The target is an HTH arsR-type domain-containing protein from Archaeoglobales, possibly a single domain of it. The binder is a nanobody of 117 residues, numbered sequentially along the chain.

Target sequence: MIICRKYFMEILLLLDESPMSFNELARVLKAYPDTLTRRLKEMKNAGLITDSRREGKLRYELTEKGRKAAKLVKDLRRILDELNEVIQE

Starting nanobody: DVQLVESGGGVVQPGGSLRLSCVASGYTSGLVIMGWYRQAPGKEREKVAHIVLSRHTYYADSAKGRFTISRDESKNTVYLQMNSLRPEDTAAYYCRAFDLDRIRAYWGQGTLVTVSS

Predicted complex (target, then binder):
Amino acid sequence: MIICRKYFMEILLLLDESPMSFNELARVLKAYPDTLTRRLKEMKNAGLITDSRREGKLRYELTEKGRKAAKLVKDLRRILDELNEVIQE
Amino acid sequence: DVQLVESGGGVVQPGGSLRLSCVASGYTSGLVIMGWYRQAPGKEREKVAHIVLSRHTYYADSAKGRFTISRDESKNTVYLQMNSLRPEDTAAYYCRAFDLDRIRAYWGQGTLVTVSS
Repeated sequence: MIICRKYFMEILLLLDESPMSFNELARVLKAYPDTLTRRLKEMKNAGLITDSRREGKLRYELTEKGRKAAKLVKDLRRILDELNEVIQE
Repeated sequence: DVQLVESGGGVVQPGGSLRLSCVASGYTSGLVIMGWYRQAPGKEREKVAHIVLSRHTYYADSAKGRFTISRDESKNTVYLQMNSLRPEDTAAYYCRAFDLDRIRAYWGQGTLVTVSS
């Protein structure tokens, strides 16, 4: 499942906060370039993100579908955190 | 958890300047985006500016050219320098921080800015 792949959820959450360039995403995520490139391509093909060029620079943004997915990811992470709290008791 | 405390608000004449500060305390290592929002009476809260890590700044159109956001990670503090203030800048200003590790946003309690003659 794409939702289990490295950086997938973090990219949604970051782009929900701010449009970002490849280099910004790589810095924040401390990501290997090849893995980040592959992930962004997959997410674009899934219709979750789009790109635009402004002043010669590529920035990624969430689509409407991507914003909906980011909201669901926030809910999922909350539930996972609650489950971890139960396990750690 | 993370706590955010704003300061620097007040009453100022049109054309004046104010510098807002927001100090973060607690587990701050995951705070990858910090920013300022504002809410005028009867209006929705709106973004003013944010900074990614301590490098990349973003501004709302209403703030461009007049406001400057910066972050000093050694002091866990984000600043908003507001110049050429106008009456329409009157609002409560809120600090916001996003923690990527916890997938959580934190808000301060706000600091009031009033621009009037």

The site consists mainly of the target's helical residues E10, L13, L14, E17, E24, R27 and V28, the loop from S18 to M20, and nearby R59 and R77. All structures and changes in binding described here come from computation, not measurement. Mutations are in the nanobody, and each variant is made from and compared with the best design so far.

## Variant 1: F98K/I103D

With F98K/I103D, the nanobody is far less likely to bind, by the model. In the starting design, these CDR3 residues lie against the target, F98 on E17 and I103 on L13 and R77. The variant has no reliable docked structure. Replacing two hydrophobic side chains with charges may be the cause, but their effects cannot be separated.

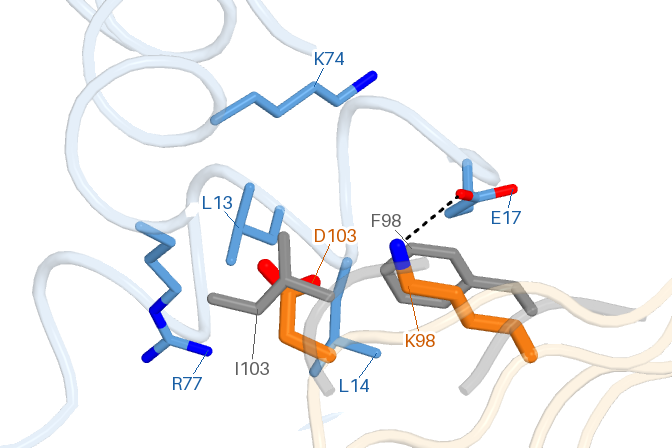
F98K/I103D near target L13, E17 and R77, with old side chains in gray, new ones in orange and target residues in blue. Only one of the repeated predictions is pictured each time, with dashes for its possible hydrogen bonds; only those that persist from model to model count as bonds in the text.

## Variant 2: I33T/L53F

I33T/L53F weakens predicted binding. In CDR1, I33 rests on target E17 and M20, whereas threonine hydrogen-bonds to E17 and leaves M20. In CDR2, F53 covers target R27 and V28 as leucine does, but the nanobody's H56 and Y58 each lose a hydrogen bond. Either mutation could be responsible.

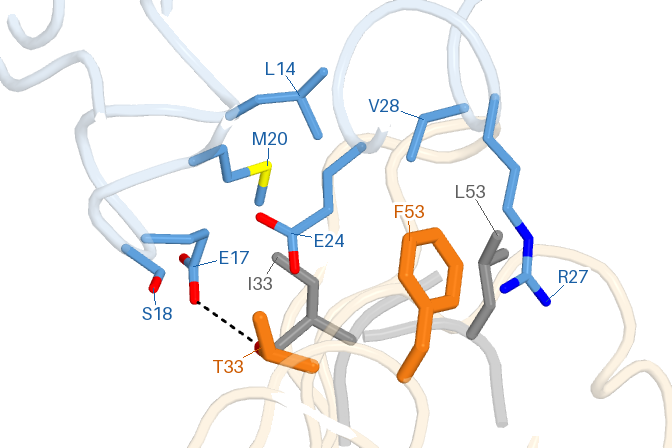
I33T/L53F with target E17, M20, R27 and V28.

## Variant 3: Y58L

Y58L is predicted to be neutral. The CDR2 tyrosine hydrogen-bonds to target E24 and the backbone of P19 and lies against R59, while leucine only grazes S18 and P19. The nanobody's H56 trades its bond to target R27 for one to R59, which may offset the loss.

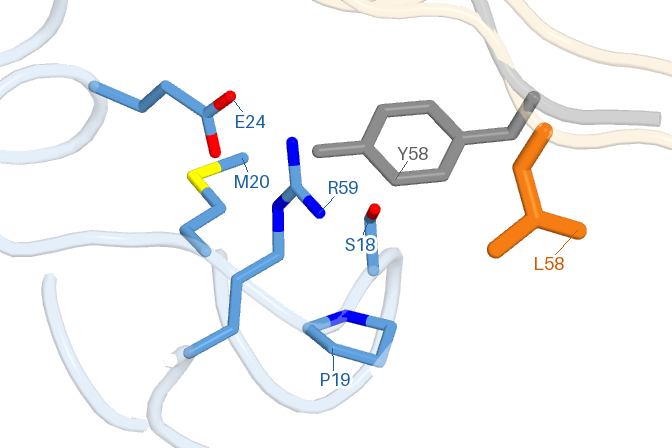
Y58L beside target S18, P19, E24 and R59.

## Variant 4: Y58D

Y58D leaves the modelled interaction about as strong as before. Aspartate gives up the tyrosine's contacts and forms a salt bridge with target R54. As with leucine, the result suggests that the tyrosine's hydrogen bonds are dispensable.

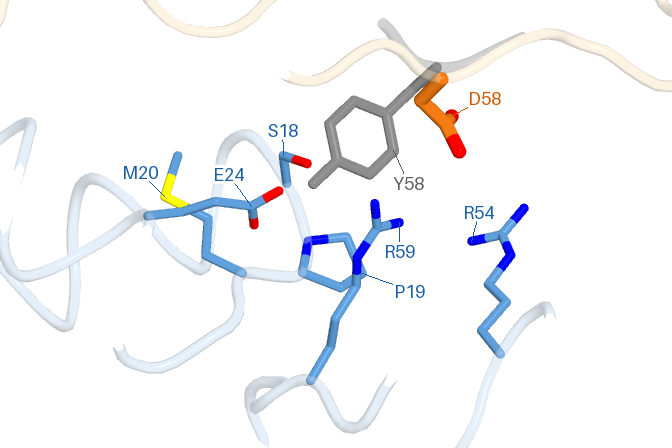
Y58D with target P19, E24, R54 and R59.

## Variant 5: L53F/Y58F

L53F/Y58F is predicted to destabilize the complex. F58 lies on target P19 and R59 but has no hydroxyl for hydrogen bonding. F53 adds target E24 to its contacts, while the nanobody's V52 leaves M20 and H56 loses its bond to R27. Since position 58 tolerates larger changes, L53F is the likelier cause.

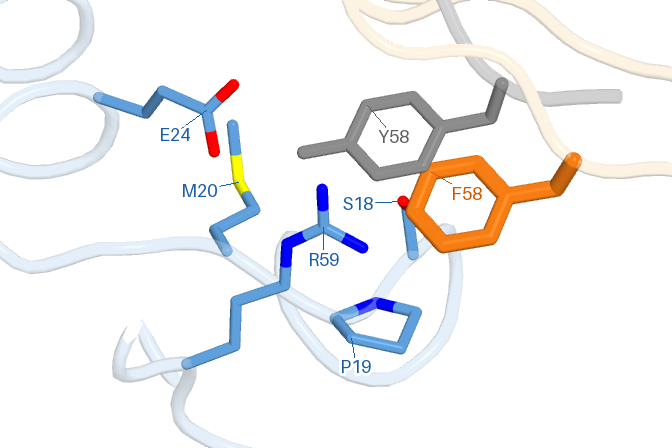
The Y58F mutation of this pair, near target P19, E24 and R59.

## Variant 6: L53D

Predicted binding is essentially unchanged by L53D. Aspartate keeps the leucine's contacts with target R27 and V28 and adds a salt bridge to R27. The charge pairing may just repay the loss of hydrophobic surface.

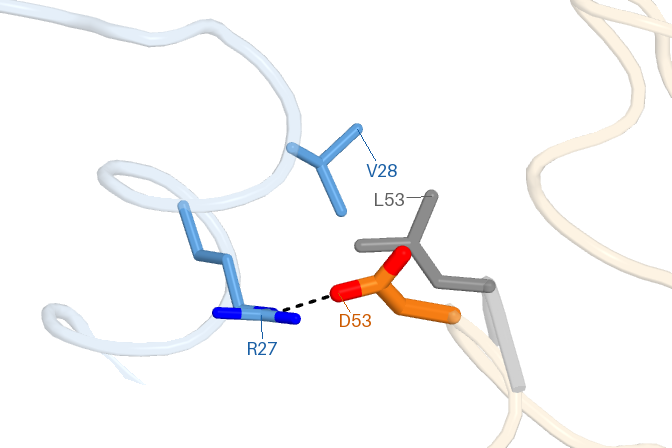
L53D against target R27 and V28.

## Variant 7: V52K/L100Y

The modelled interaction gets much weaker with V52K/L100Y, and the nanobody shifts on the target. Where valine rests on target M20, lysine bonds to S18, the P19 backbone and E24, but also approaches the like charge of R59. In CDR3, L100 lies on target E10 and L14, whereas tyrosine sits on V28. The new polar bonds apparently fail to make up for the original packing.

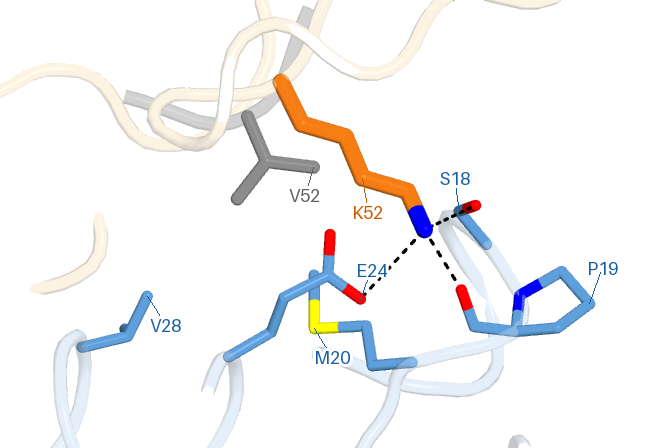
The V52K mutation of this pair, among target S18, P19, M20 and E24.

## Variant 8: V52T/F98L

V52T/F98L is predicted to be strongly deleterious. No dependable binding mode emerges, so there are no new contacts to read. Threonine puts a hydroxyl where valine meets target M20, and leucine removes the ring that lies on target E17. Either change could matter.

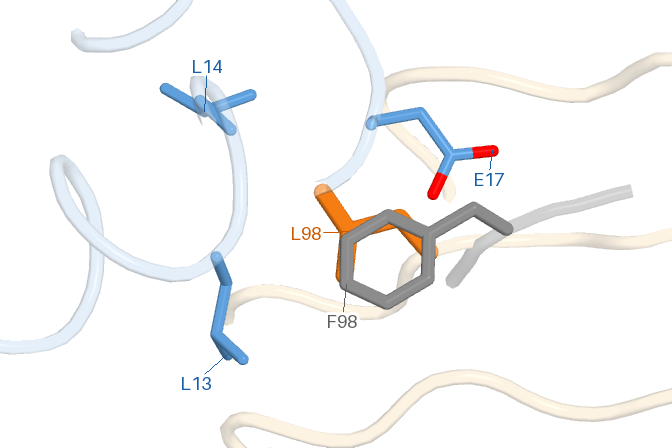
The F98L mutation of this pair, with target L13, L14 and E17.

## Variant 9: H50L/H56Q

H50L/H56Q makes the nanobody less likely to bind, by the model. Both CDR2 histidines form hydrogen bonds, H50 with target S18 and H56 with target E24 and R27. L50 still touches S18 and Q56 still touches E24, but these bonds disappear, which plausibly accounts for the decline.

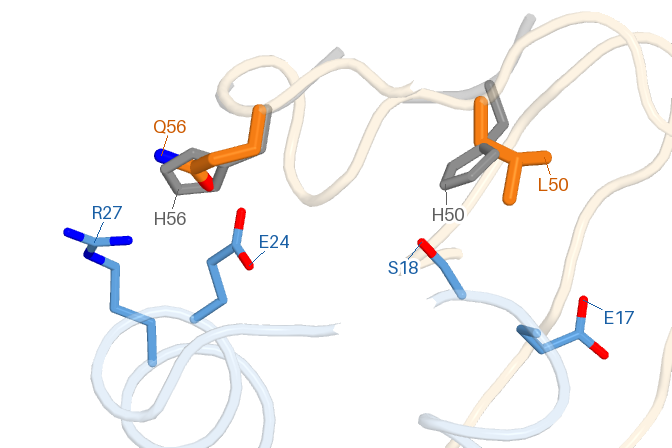
H50L/H56Q near target S18, E24 and R27.

## Variant 10: V52I/Y58H

Predicted binding is stronger with V52I/Y58H, which becomes the best design so far. Isoleucine stays on target M20 with one more carbon. Histidine keeps the tyrosine's bond to target E24 and its contact with R59, but not the bond to P19. Elsewhere, the nanobody's L100 reaches target L13 and H56 loses its bond to E24. Fuller packing on M20 may help, though neither mutation is tested alone.

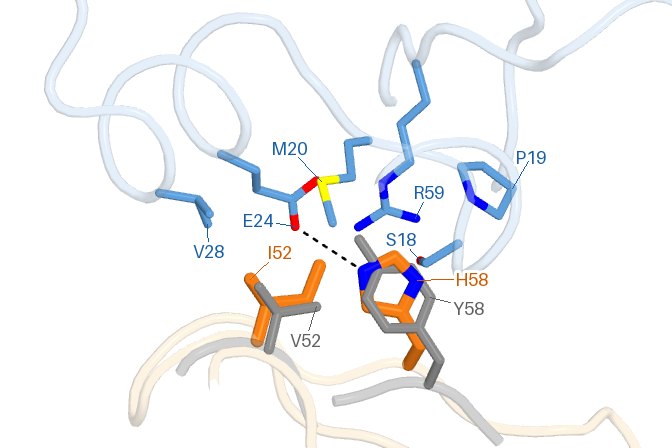
V52I/Y58H with target P19, M20, E24 and R59.

## Variant 11: L53F

On its own, L53F is predicted to destabilize the complex severely. The ring touches target R27 and V28, just as leucine does. However, the nanobody's H58 comes off target R59 and L100 comes off L13, although H56 regains its bond to E24. The bulkier side chain may disturb how the nanobody sits, which would also fit both earlier variants carrying it.

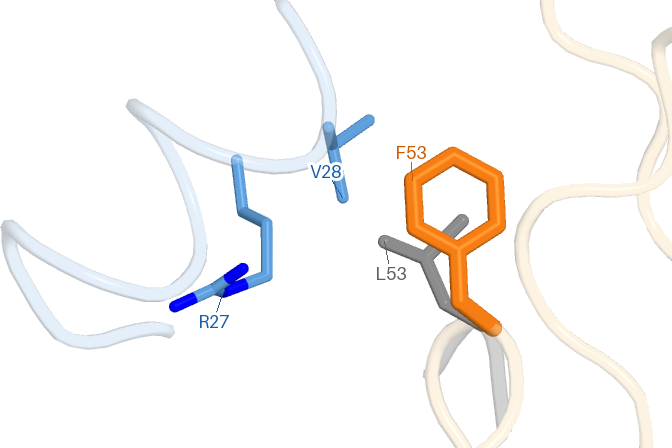
L53F against target R27 and V28.

## Variant 12: L53V/F98L

L53V/F98L gives much weaker predicted binding. The shorter V53 keeps target V28 but misses R27, while L98 keeps target E17 and adds L14. The nanobody's I33, H50 and H56 lose contacts with target M20, S18 and R27, respectively. A new salt bridge from its R104 to target D81 evidently does not compensate.

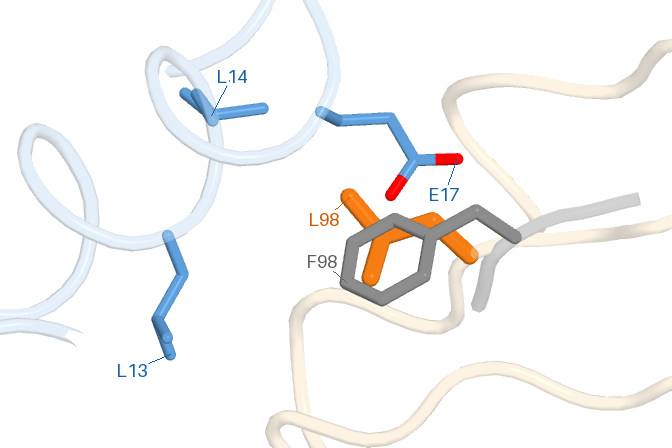
The F98L mutation of this pair, beside target L13, L14 and E17.

## Variant 13: H50R/F98N

By the model, H50R/F98N is much less likely to bind, and it cannot be placed on the target with confidence. A long, charged arginine replaces the histidine bonded to target S18, and a small, polar asparagine replaces the ring on target E17. How much each contributes is unknown.

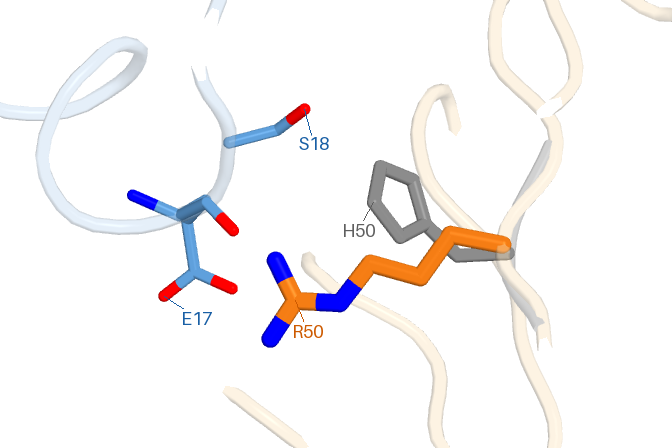
H50R near target E17 and S18, with the variant laid onto the earlier design's pose.

## Variant 14: F98H

F98H alone is predicted to be highly deleterious. The phenylalanine lies on target E17, and with histidine no convincing complex forms in the model. A flat ring is apparently not enough here, and the larger, nonpolar surface of phenylalanine is probably what counts.

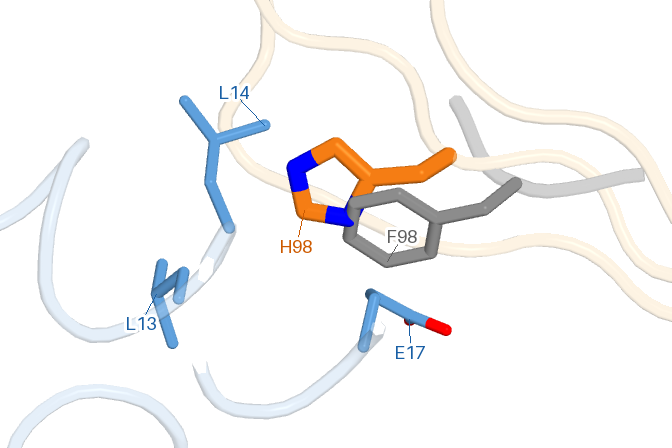
F98H with target L13, L14 and E17.

## Variant 15: H56Y

H56Y is predicted to stabilize the complex and is carried forward, joining V52I/Y58H. Like histidine, tyrosine lies against target E24 and R27 and hydrogen-bonds to R27. The unchanged contacts do not explain the gain, though the larger ring may cover these long side chains better.

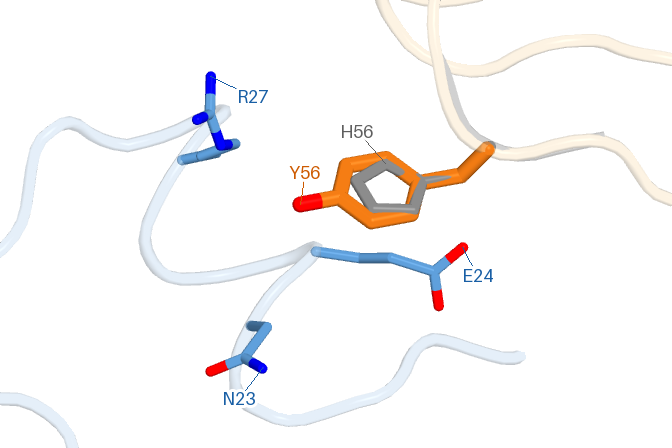
H56Y beside target N23, E24 and R27.

## Variant 16: F98P

The modelled interaction gets weaker with F98P. Proline still touches target E17, but the nanobody's I33 leaves target M20 and L100 leaves L13, while I103 picks up K74 and R78. Proline is smaller and constrains the backbone, so it may reshape CDR3. The penalty is milder than for histidine, perhaps because proline is nonpolar.

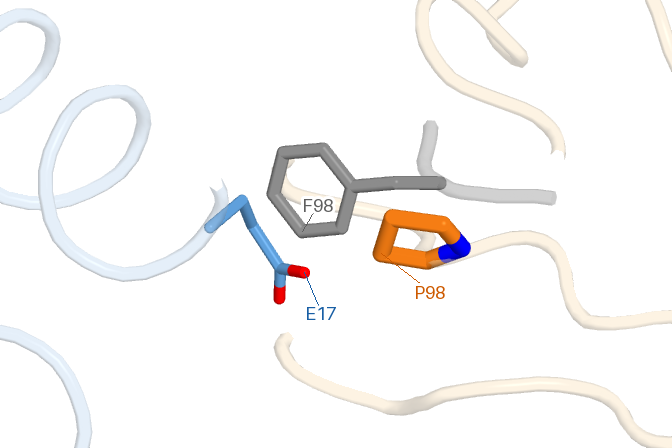
F98P next to target E17.

## Variant 17: R55E/I103L

R55E/I103L strengthens predicted binding and becomes the best design so far. In CDR2, R55 sits close to target R27, positive against positive, and glutamate turns this into a salt bridge. L103 keeps the isoleucine's contacts with target L13 and R77 and adds E10. The nanobody's F98 gains target L13 and L14 and I52 gains E24, while I33 loses M20 and L100 loses L13. Both the charge reversal and the repacking could contribute.

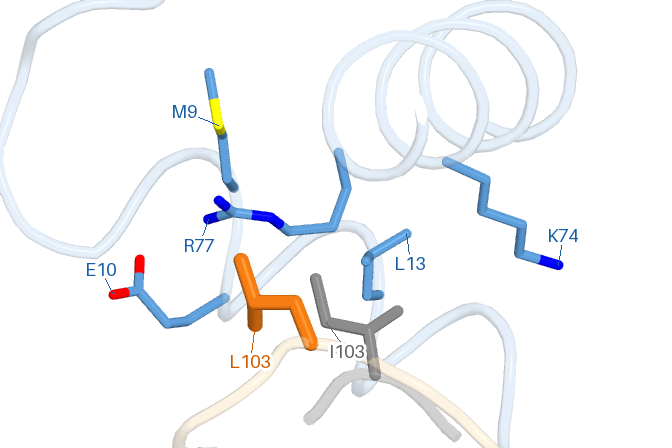
The I103L mutation of this pair, with target E10, L13 and R77.

## Variant 18: T57P

T57P makes no appreciable difference to predicted binding and is not kept. Neither threonine nor proline at this CDR2 position has a lasting contact with the target. The neighboring Y56 loses its hydrogen bond to target R27, at no evident cost.

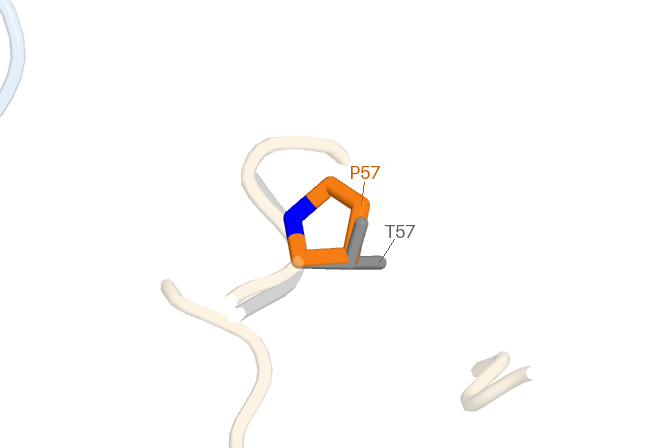
T57P, with no target residue close enough to be drawn.

## The resulting design

The best design overall is variant 17, carrying V52I/R55E/H56Y/Y58H/I103L. Its predicted binding is far stronger than that of the starting nanobody, and its interface is modelled with confidence.

Final sequence: DVQLVESGGGVVQPGGSLRLSCVASGYTSGLVIMGWYRQAPGKEREKVAHIILSEYTHYADSAKGRFTISRDESKNTVYLQMNSLRPEDTAAYYCRAFDLDRLRAYWGQGTLVTVSS

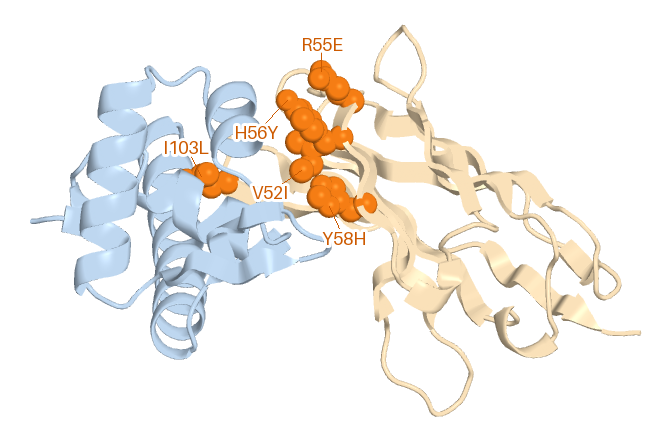
The final complex, with the target in pale blue, the nanobody in pale orange and side chains that differ from the start as orange spheres.

## What this target wants

The predictions favor hydrophobic CDR3 side chains on the target's E10 to E17 stretch. F98, which finally covers target L13, L14 and E17, has the clearest support, since every variant replacing it fares worse. Leucines at 100 and 103 extend this patch, though neither is tested alone. The nanobody's R96 and K47 also bond to target E17, and R104 pairs with D81, but these positions are never varied.

In CDR2, the predictions favor an aliphatic residue at 52 on target M20, a hydrogen-bonding residue at 50 for S18, and an acidic residue at 55 opposite R27, all on evidence from paired mutations. Tyrosine at 56, across target E24 and R27, helps by itself. Position 53 takes leucine or aspartate against target R27 and V28, while 57 tolerates proline and 58 accepts varied side chains.

The predictions argue against replacing F98, putting phenylalanine at 53, and probably against facing target R27 with a positive charge. They also caution against trading hydrophobic packing for polar contacts, as a new hydrogen bond or salt bridge often brings no predicted gain.